Side-chain swaps in an antibody Fv modelled against an NTF2-related export protein

The starting design is an antibody Fv, modelled with its heavy (VH) and light (VL) variable domains set against an edge of the target, an NTF2-related export protein from Mycosphaerellaceae. All structures and binding effects described here are predicted by computation, and none is measured in a laboratory.

Target sequence: MEDVHDIGRAFVVRVYQLWDDEARRSDLKPLYKIDSTLSFGSTIMGYTGAGADILENVLNICPPATRHEIVSIDSQGSRDDMIVLAVGKVFIDKSKDPLYFSEVFHLKTEIPGDSASRYILKDIIRMTKAA

Starting design: VH: DVQLQESGPSLVKPSQTLSLTCSVTGDSITRQNYSWIRKFPGNRLEYMGYVSFDGSSSYNPSLKSRISITRDTSKNQYYLDLNSVTTEDTATYYCANGFFQYWGQGTLVTVSA VL: DIVLTQSPATLSVTPGNSVSLSCRASQSVSWLQHWYQQKSHESPRLLIKATSKRASGIPSRFSGSGSGTDFTLSINSVETEDFGMYFCQQIDVDYVTFGGGTKLEIK

Folding the sequences together gives this model.
Amino acid sequence: MEDVHDIGRAFVVRVYQLWDDEARRSDLKPLYKIDSTLSFGSTIMGYTGAGADILENVLNICPPATRHEIVSIDSQGSRDDMIVLAVGKVFIDKSKDPLYFSEVFHLKTEIPGDSASRYILKDIIRMTKAA
Amino acid sequence: DVQLQESGPSLVKPSQTLSLTCSVTGDSITRQNYSWIRKFPGNRLEYMGYVSFDGSSSYNPSLKSRISITRDTSKNQYYLDLNSVTTEDTATYYCANGFFQYWGQGTLVTVSA
Amino acid sequence: DIVLTQSPATLSVTPGNSVSLSCRASQSVSWLQHWYQQKSHESPRLLIKATSKRASGIPSRFSGSGSGTDFTLSINSVETEDFGMYFCQQIDVDYVTFGGGTKLEIK
């Protein structure tokens, strides 16, 4: 029986590897389904959306280069229905000054027991200049 | 696609309150932040503030004592109130979404006695 | 707080030639730097978002670059439809400012 902490960590690491490779960011799109929601925000720019086209809207304003440094990943639930919290720093372009991020994923499998069918049901992203 | 349309008076007298409405179609105003921007004679643009997707508001510090931005989610509209106007508030007023991709057509408001 | 200075104020160009418009910030700004075109009696039109990404439907002759305090909008082979006002914008965590604009006009 897989440990949900191992599943959550592997998922988050993969997601940020795709984000941090600008050429591969579009590979994130299949993780968002018709019933998915995204909440993305900073102080001035906030967005919450629904449906399969969520990532296209976020990609419209995303930075050209990112590097995520994960501080912690916490998971609860089961392999088919789990909440994952990722906290850390993200560096934009060549900046030495990070933004601090928190991201919550609600992950589900479309097919129970099939890890390849895991998708993001809910995604909440917040970034600030101060921890 | 999101569409925005400003409406309100074209003429306001000094010391009165300028009140404008932005009607939004193609998206719920609870899904993103929505802003007010104005353009003065001479082509200077000024960001005025926004209402957040959760209903809170934030304002340009230069306007903070005079401005209020509110919304009505049942009508999918948000509003600008600018108090104690002077002739220096004569401008074209725009509403826009939080990413500034969609703008209204703009409405000219003249402040004149 | 953050002042964006656009230069030149007016740029006269013969169609077919290439131009660059400058936007300089009084202090370092993020990647959320945008460029707009505005023709007479129209609302601003988003050209370049996030420093270098063309907005949907924008011709490839428009490009953006820069970082920190210095940003550039480049127009390769200017066409007659490109004449008008160009504004830069920055979005910081707590503040949005616009540049004073550059007028692109026929020489």
């Amino acid at each position: 029986m897989e440990d949900v902490h191992d599943i959550g960590r592997a998922f988050v690491v993969r997601v940020y590897q795709l984000w941090d490779d600008e050429a591969r960011r579009s590979d994130l799109k299949p993780l968002y389904k018709i019933d998915s929601t995204l909440s993305f925000g900073s102080t001035i720019m906030g967005y919450t959306g629904a449906g399969a086209d969520i990532l296209e809207n976020v990609l419209n304003i995303c930075p050209p280069a990112t590097r995520h440094e994960i501080v912690s990943i916490d998971s609860q639930g089961s392999r088919d229905d789990m909440i994952v919290l990722a906290v850390g720093k993200v560096f934009i372009d060549k900046s030495k000054d990070p933004l601090y991020f928190s991201e919550v994923f609600h992950l589900k499998t479309e097919i129970p027991g099939d890890s390849a069918s895991r998708y993001i049901l809910k995604d909440i992203i917040r970034m600030t200049k101060a921890a | 696609d999101v569409q925005l349309q400003e409406s309100g008076p074209s003429l306001v007298k000094p010391s009165q309150t300028l009140s404008l409405t932005c009607s939004v179609t193609g998206d719920s105003i609870t899904r993103q932040n929505y802003s007010w921007i104005r353009k003065f004679p001479g082509n200077r643009l000024e960001y005025m503030g926004y209402v957040s997707f959760d209903g809170s508001s934030s304002y340009n510090p230069s306007l903070k004592s005079r401005i209020s931005i509110t919304r009505d989610t049942s009508k999918n509209q948000y509003y600008l109130d600018l108090n104690s106007v002077t002739t220096e508030d004569t401008a074209t007023y725009y509403c826009a979404n939080g990413f500034f991709q969609y703008w209204g057509q703009g409405t000219l408001v003249t402040v004149s006695a | 707080d953050i002042v964006l200075t656009q230069s030149p104020a007016t740029l006269s160009v013969t169609p077919g030639n290439s131009v660059s418009l400058s936007c300089r910030a009084s202090q370092s700004v993020s990647w959320l730097q945008h460029w707009y075109q505005q023709k007479s009696h129209e609302s601003p039109r988003l050209l370049i978002k996030a420093t270098s990404k063309r907005a949907s439907g924008i011709p490839s002759r428009f490009s953006g670059s820069g970082s920190g305090t210095d940003f550039t909008l480049s127009i390769n082979s200017v066409e007659t439809e490109d004449f008008g006002m160009y504004f830069c914008q920055q979005i910081d965590v707590d503040y949005v400012t616009f540049g004073g604009g550059t007028k692109l006009e026929i020489k």

Numbering is sequential along each chain. Antibody residues are labelled VH or VL, and unlabelled residues belong to the target.

VH Arg31, Asn33 and Tyr50 hydrogen-bond to the target backbone along the loop and strand running from Thr43 to Thr48. VH Phe99 lies against Met45, Tyr47 and Ile61. VL Trp31 covers Pro63, Ile92 and Leu99, and VL Asp92 forms a salt bridge with Lys129. Each mutant is compared with the parent sequence, meaning the best design up to that point.

Changing VL lysine 49 to leucine is predicted to be harmless. This framework lysine hydrogen-bonds to Asn60 and rests against it, whereas leucine has no polar tip and only grazes Asn60 and Ile61. The bond appears dispensable in this pose, and the parent sequence is retained.

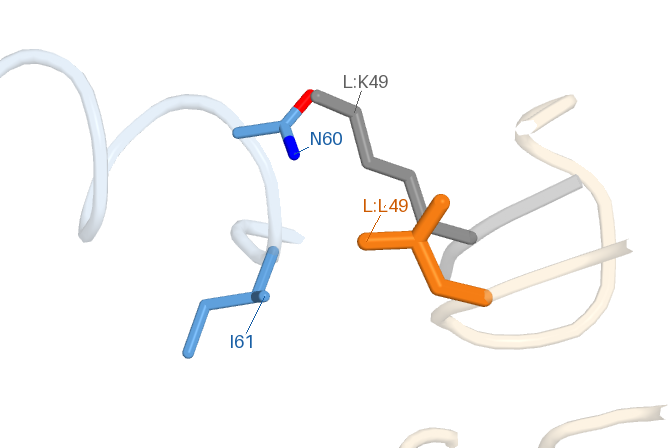
VL lysine 49 to leucine beside target Asn60 and Ile61, with the old side chain gray, the new one orange and target residues blue. Here and below, any dashes link polar atoms that lie close in one sampled model; the description keeps to bonds found in a majority of the models.

With VL aspartate 94 swapped to glutamate in CDR-L3, the modelled interface is essentially unchanged. Aspartate just brushes Ile44, and the longer acid makes similarly faint contact with Ser42 and Ile44. VL Asp92 gains a backbone hydrogen bond to Ser42, while VL Lys49 loses its bond to Asn60. The swap is not kept.

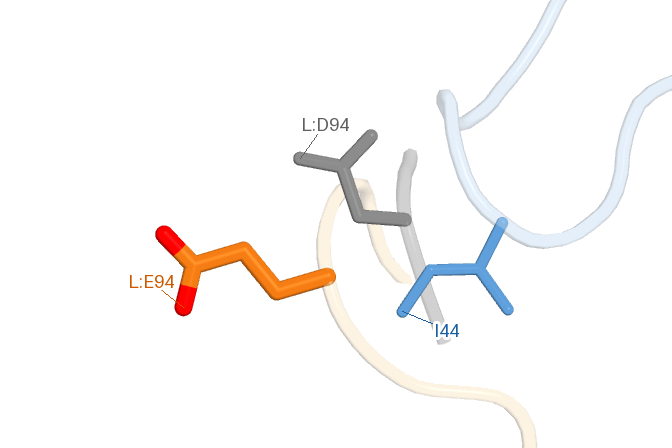
VL aspartate 94 to glutamate near target Ile44, with the old binder laid onto the new pose.

A mutant combining VH phenylalanine 53 to leucine, VL leucine 32 to glycine, VL valine 93 to threonine and VL tyrosine 95 to aspartate performs about as well as the parent sequence in silico. VH Leu53 extends its contact from Gly46 to Tyr47 and Thr48, and VL Thr93 reaches Thr128. VL Gly32 gives up the packing against Ile61, and VL Asp95 loses a marginal touch on Ile44. VL Trp31 trades its hydrogen bond to Ile61 for contact with Phe40 and Met127. Gains and losses may cancel, and the parent sequence stands.

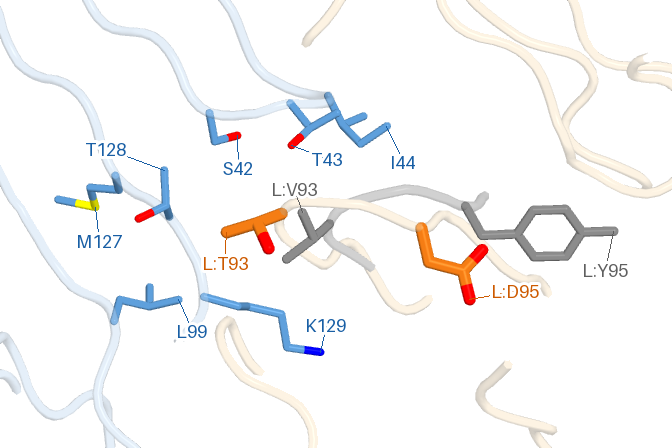
VL valine 93 to threonine and tyrosine 95 to aspartate, with target Ser42 to Ile44, Leu99 and Met127 to Lys129.

Together, VH glutamine 32 to arginine, VH phenylalanine 53 to methionine and VL tyrosine 95 to serine are predicted to weaken binding. In the parent sequence, VH Phe53 rests on Gly46, VH Gln32 skims Gly46 and Tyr47, and VL Tyr95 skims Ile44. The mutant has no reliable pose, so its contacts cannot explain the decline. A long, charged arginine may fit poorly beside this strand, but that swap is not tested alone. All three are dropped.

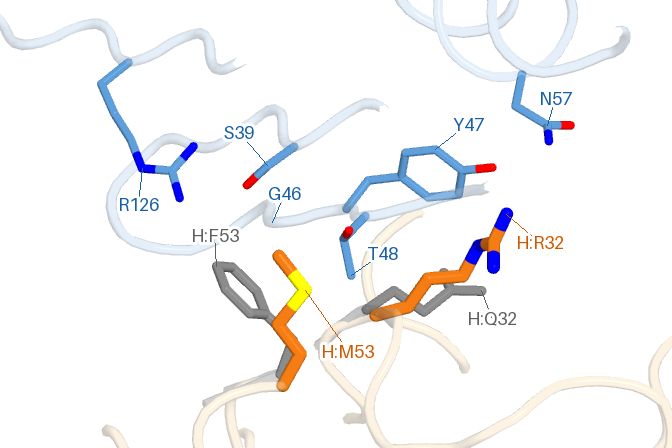
VH phenylalanine 53 to methionine and glutamine 32 to arginine, laid onto the earlier pose near target Gly46, Tyr47 and Thr48.

For VL valine 93 to tyrosine, aspartate 94 to valine, tyrosine 95 to phenylalanine and valine 96 to glycine, all in CDR-L3, the predicted effect is neutral. VL Phe95 takes up the packing against Ile44 that is lost with VL Val96, while VL Tyr93 and Val94 stay peripheral. One hydrophobic side chain apparently substitutes for another at Ile44. The parent sequence is kept.

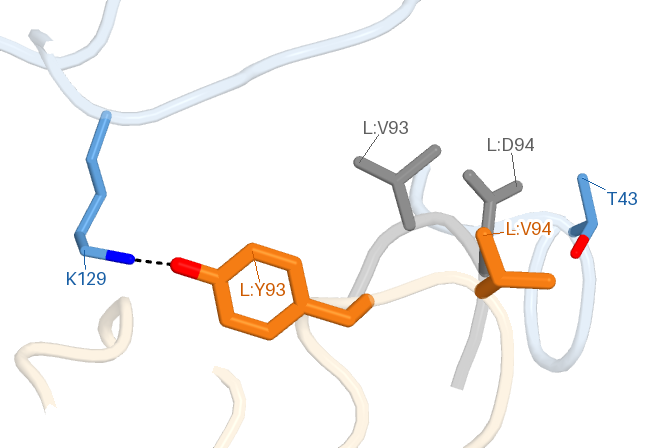
VL valine 93 to tyrosine and aspartate 94 to valine near target Thr43 and Lys129, with the old binder laid onto the new pose.

When VH arginine 31 goes to leucine, VH asparagine 33 to tryptophan and VL lysine 53 to leucine, the modelled interface deteriorates sharply. All three original residues hydrogen-bond to the target backbone: VH Arg31 at Thr48, VH Asn33 at Ile44 and Gly46, and VL Lys53 at Leu59 and Cys62. No dependable pose emerges for the mutant. Tryptophan may be too bulky so close to the strand, and leucine cannot reproduce the lysine's bonds, but the causes cannot be separated. The set is discarded.

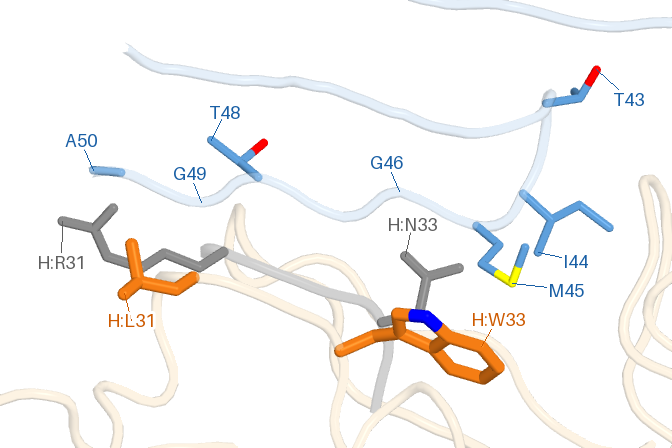
VH arginine 31 to leucine and asparagine 33 to tryptophan, with target Thr43 to Gly46 and Thr48 to Ala50.

The combination of VH asparagine 33 to histidine, VL serine 30 to isoleucine and VL tryptophan 31 to tyrosine is predicted to strengthen binding. VH His33 keeps the main-chain bond to Gly46, bonds to the Ser42 backbone in place of Ile44, and lies across Ile44, Met45 and Gly46. VL Ile30 reaches Asp97 and Leu99, where serine had no stable contact. VL Tyr31 gives up Pro63 and the bond to Ile61, but holds Ile92 and Leu99 and adds Met127. Elsewhere, VL Val93 pairs backbone to backbone with Thr43, and VL Lys49 leaves Asn60. Fuller coverage of hydrophobic surface plausibly explains the gain, although no single swap can be credited. This mutant becomes the parent sequence.

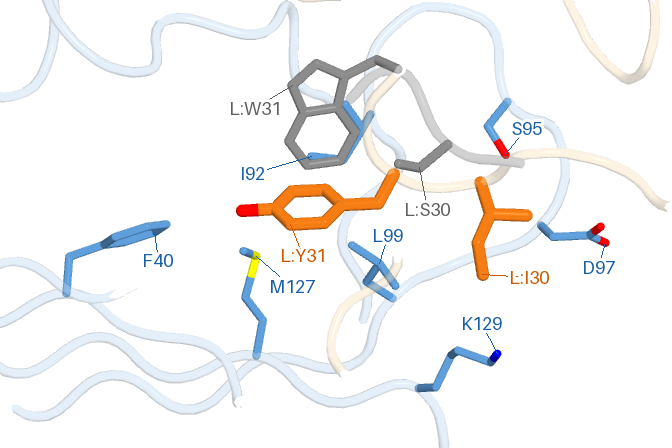
VL tryptophan 31 to tyrosine and serine 30 to isoleucine near target Ile92, Asp97, Leu99 and Met127, with the old binder laid onto the new pose.

On that background, VL glutamine 33 to phenylalanine is predicted to be helpful. Neither side chain makes lasting contact with the target, so the contacts do not account for the result. The ring might support CDR-L1 or the junction between VH and VL from within. The swap is carried forward.

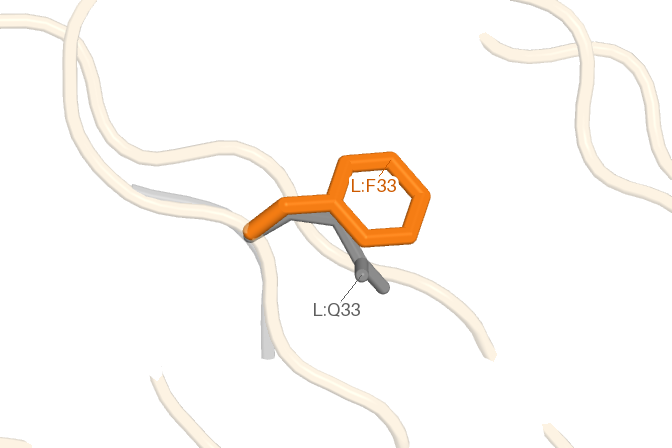
VL glutamine 33 to phenylalanine, with no target residue close enough to be drawn.

Replacing VL alanine 50 with proline in CDR-L2 leaves predicted binding about the same. Both small, nonpolar residues sit against Pro64. Nearby, VL Lys53 exchanges its packing on Pro64 for a bond to the Pro63 backbone and comes close to the like-charged Arg25. The alanine stays.

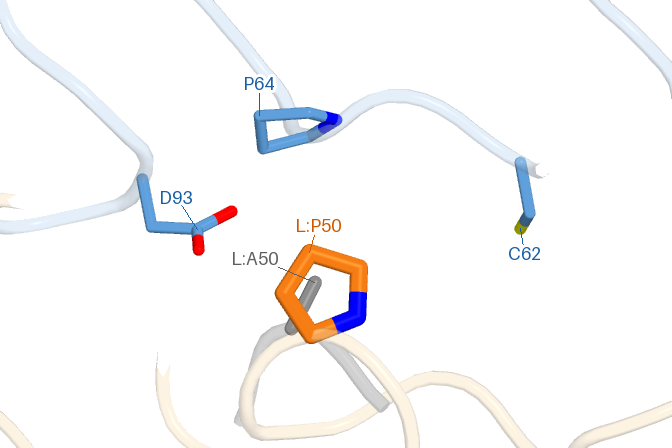
VL alanine 50 to proline, with target Cys62, Pro64 and Asp93.

The mutant carrying VH glutamine 32 to valine, VL lysine 49 to methionine, VL alanine 50 to histidine and VL lysine 53 to methionine is level with the parent sequence in silico. In the parent sequence, VL Lys49 now bonds to the Ile61 backbone and VL Lys53 forms a salt bridge with Glu22. The methionines lose both interactions. However, VL His50 takes over the Ile61 bond and spreads from Ile61 to Pro64, while VH Val32 settles against Tyr47. These contacts may compensate for the lysines, but the swaps are not adopted.

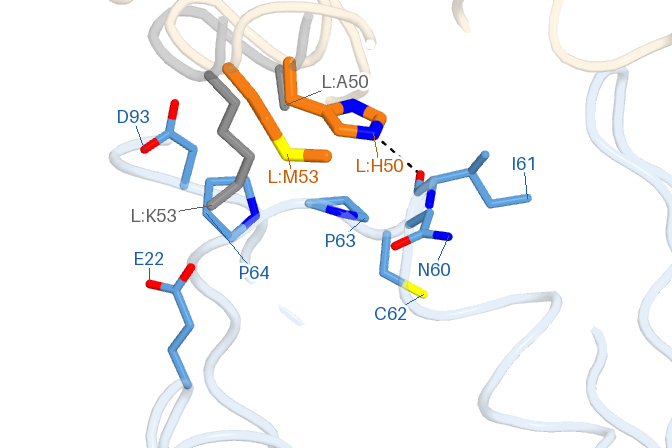
VL alanine 50 to histidine and lysine 53 to methionine, with target Glu22, Asn60 to Pro64 and Asp93.

With VH phenylalanine 53 to tyrosine, VH aspartate 54 to glycine, VH serine 58 to glycine and VL tyrosine 95 to serine, the modelled interface improves. VH Tyr53 covers Gly46, Tyr47 and Thr48, just as the phenylalanine does in the parent sequence. VH positions 54 and 58 have no persistent target contact before or after, and VL Ser95 keeps a faint touch on Ile44 while losing one on Lys129. The contacts offer no clear explanation, though the glycines might let CDR-H2 adopt a more favorable shape. All four swaps enter the parent sequence.

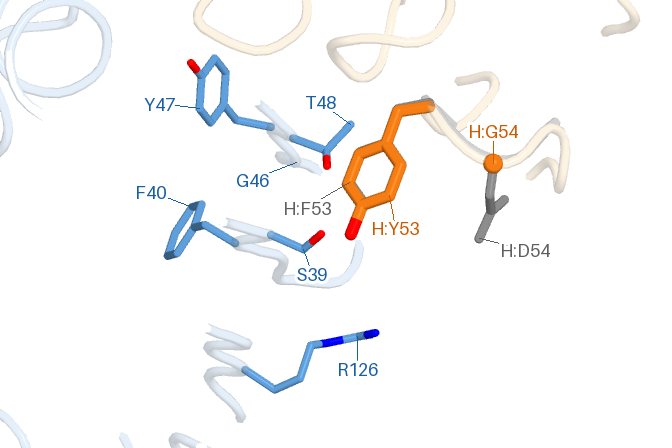
VH phenylalanine 53 to tyrosine and aspartate 54 to glycine, with target Ser39, Phe40, Gly46 to Thr48 and Arg126.

For VH arginine 31 to glutamine, VH histidine 33 to leucine, VH glycine 98 to isoleucine and VL tyrosine 31 to lysine, the predicted effect is strongly negative. The mutant cannot be placed with confidence, so any explanation is inferred from the parent sequence. There, VL Tyr31 lies on Met45, Ile92, Leu99 and Met127, a hydrophobic patch ill suited to a charge. Leucine may not reproduce the flat fit of VH His33 over Ile44 to Gly46, and isoleucine at VH 98 could crowd Met45. None of the swaps is retained.

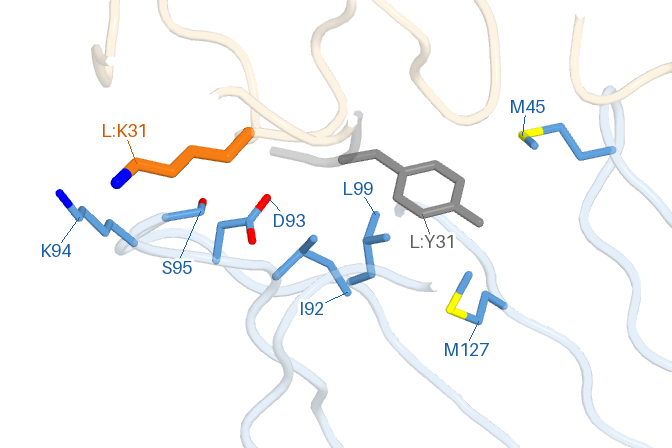
VL tyrosine 31 to lysine, laid onto the earlier pose near target Met45, Ile92, Leu99 and Met127.

A mutant with VH arginine 31 to proline, VL tyrosine 31 to aspartate, VL leucine 32 to isoleucine and VL lysine 53 to aspartate underperforms by a wide margin in silico. It too lacks a trustworthy pose. Proline could distort the backbone that pairs with Thr48, and isoleucine may alter the fit of VL 32 against Met45 and Pro64. Aspartate at VL 31 would bring a charge to the hydrophobic patch, while at VL 53 it would face Glu22 with the same charge. Any of these could contribute, and the parent sequence is unchanged.

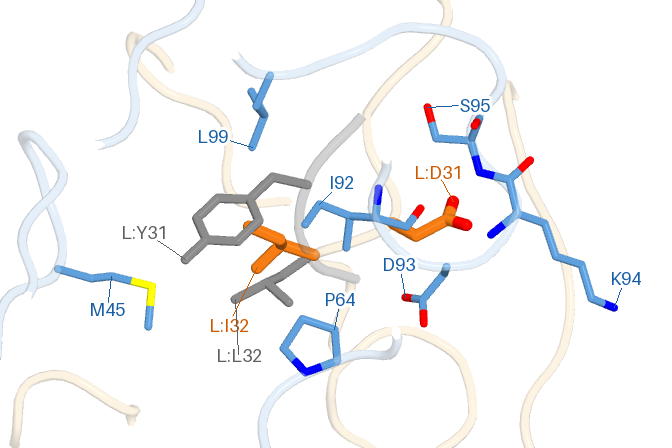
VL tyrosine 31 to aspartate and leucine 32 to isoleucine, laid onto the earlier pose near target Met45, Pro64, Ile92 and Leu99.

Swapping VH phenylalanine 100 to leucine, VL leucine 32 to glutamine and VL valine 93 to glutamate is predicted to be harmful. VH Leu100 loses the ring's contact with Ile44, and VL Gln32 leaves Met45 and Pro64 for Pro63. VL Glu93 preserves the main-chain pairing with Thr43 and Ile44 and adds hydrogen bonds to Ser42 and Thr43, but no longer rests on Leu99 or Lys129. The new polar contacts apparently do not repay the lost hydrophobic packing, and the swaps are set aside.

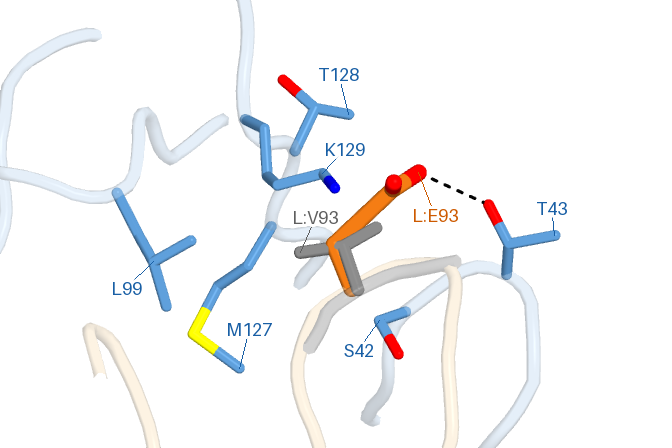
VL valine 93 to glutamate, with target Ser42, Thr43, Leu99 and Met127 to Lys129.

The best design overall carries VH His33, Tyr53, Gly54 and Gly58 with VL Ile30, Tyr31, Phe33 and Ser95. It far outperforms the starting design in silico, and its interface is predicted with confidence.

Final design: VH: DVQLQESGPSLVKPSQTLSLTCSVTGDSITRQHYSWIRKFPGNRLEYMGYVSYGGSSGYNPSLKSRISITRDTSKNQYYLDLNSVTTEDTATYYCANGFFQYWGQGTLVTVSA VL: DIVLTQSPATLSVTPGNSVSLSCRASQSVIYLFHWYQQKSHESPRLLIKATSKRASGIPSRFSGSGSGTDFTLSINSVETEDFGMYFCQQIDVDSVTFGGGTKLEIK

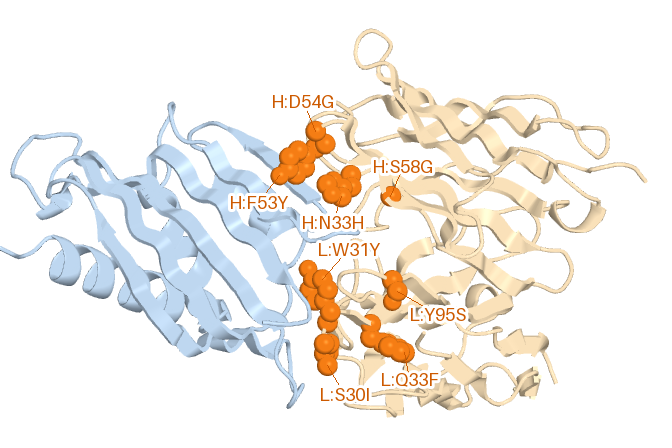
The whole final complex, with the target pale blue, the binder pale orange and side chains that differ from the start as orange spheres.

The predictions favor a binder that pairs with the exposed backbone from Thr43 to Thr48, here through VH Arg31, VH His33, VH Tyr50 and VL Val93. They also favor aromatic or aliphatic cover for the neighboring hydrophobic residues: VH Phe99 on Met45, Tyr47 and Ile61, VH Phe100 on Ile44, VL Leu32 on Met45 and Pro64, and VL Ile30 and Tyr31 on the patch around Leu99. Complementary charges suit the rim, with VL Asp92 and Asp94 at Lys129 and VL Lys53 at Glu22, although the last can be lost when other contacts are gained. Positions off the interface also deserve attention, as VL Phe33 shows.

The features to avoid are less certain, because each occurs alongside other swaps. The predictions disfavor mutants that put a charge at VL 31, place tryptophan or leucine at VH 33, replace VH Arg31, turn an acid toward Glu22, or trade hydrophobic cover of Ile44, Met45 and Leu99 for polar contacts.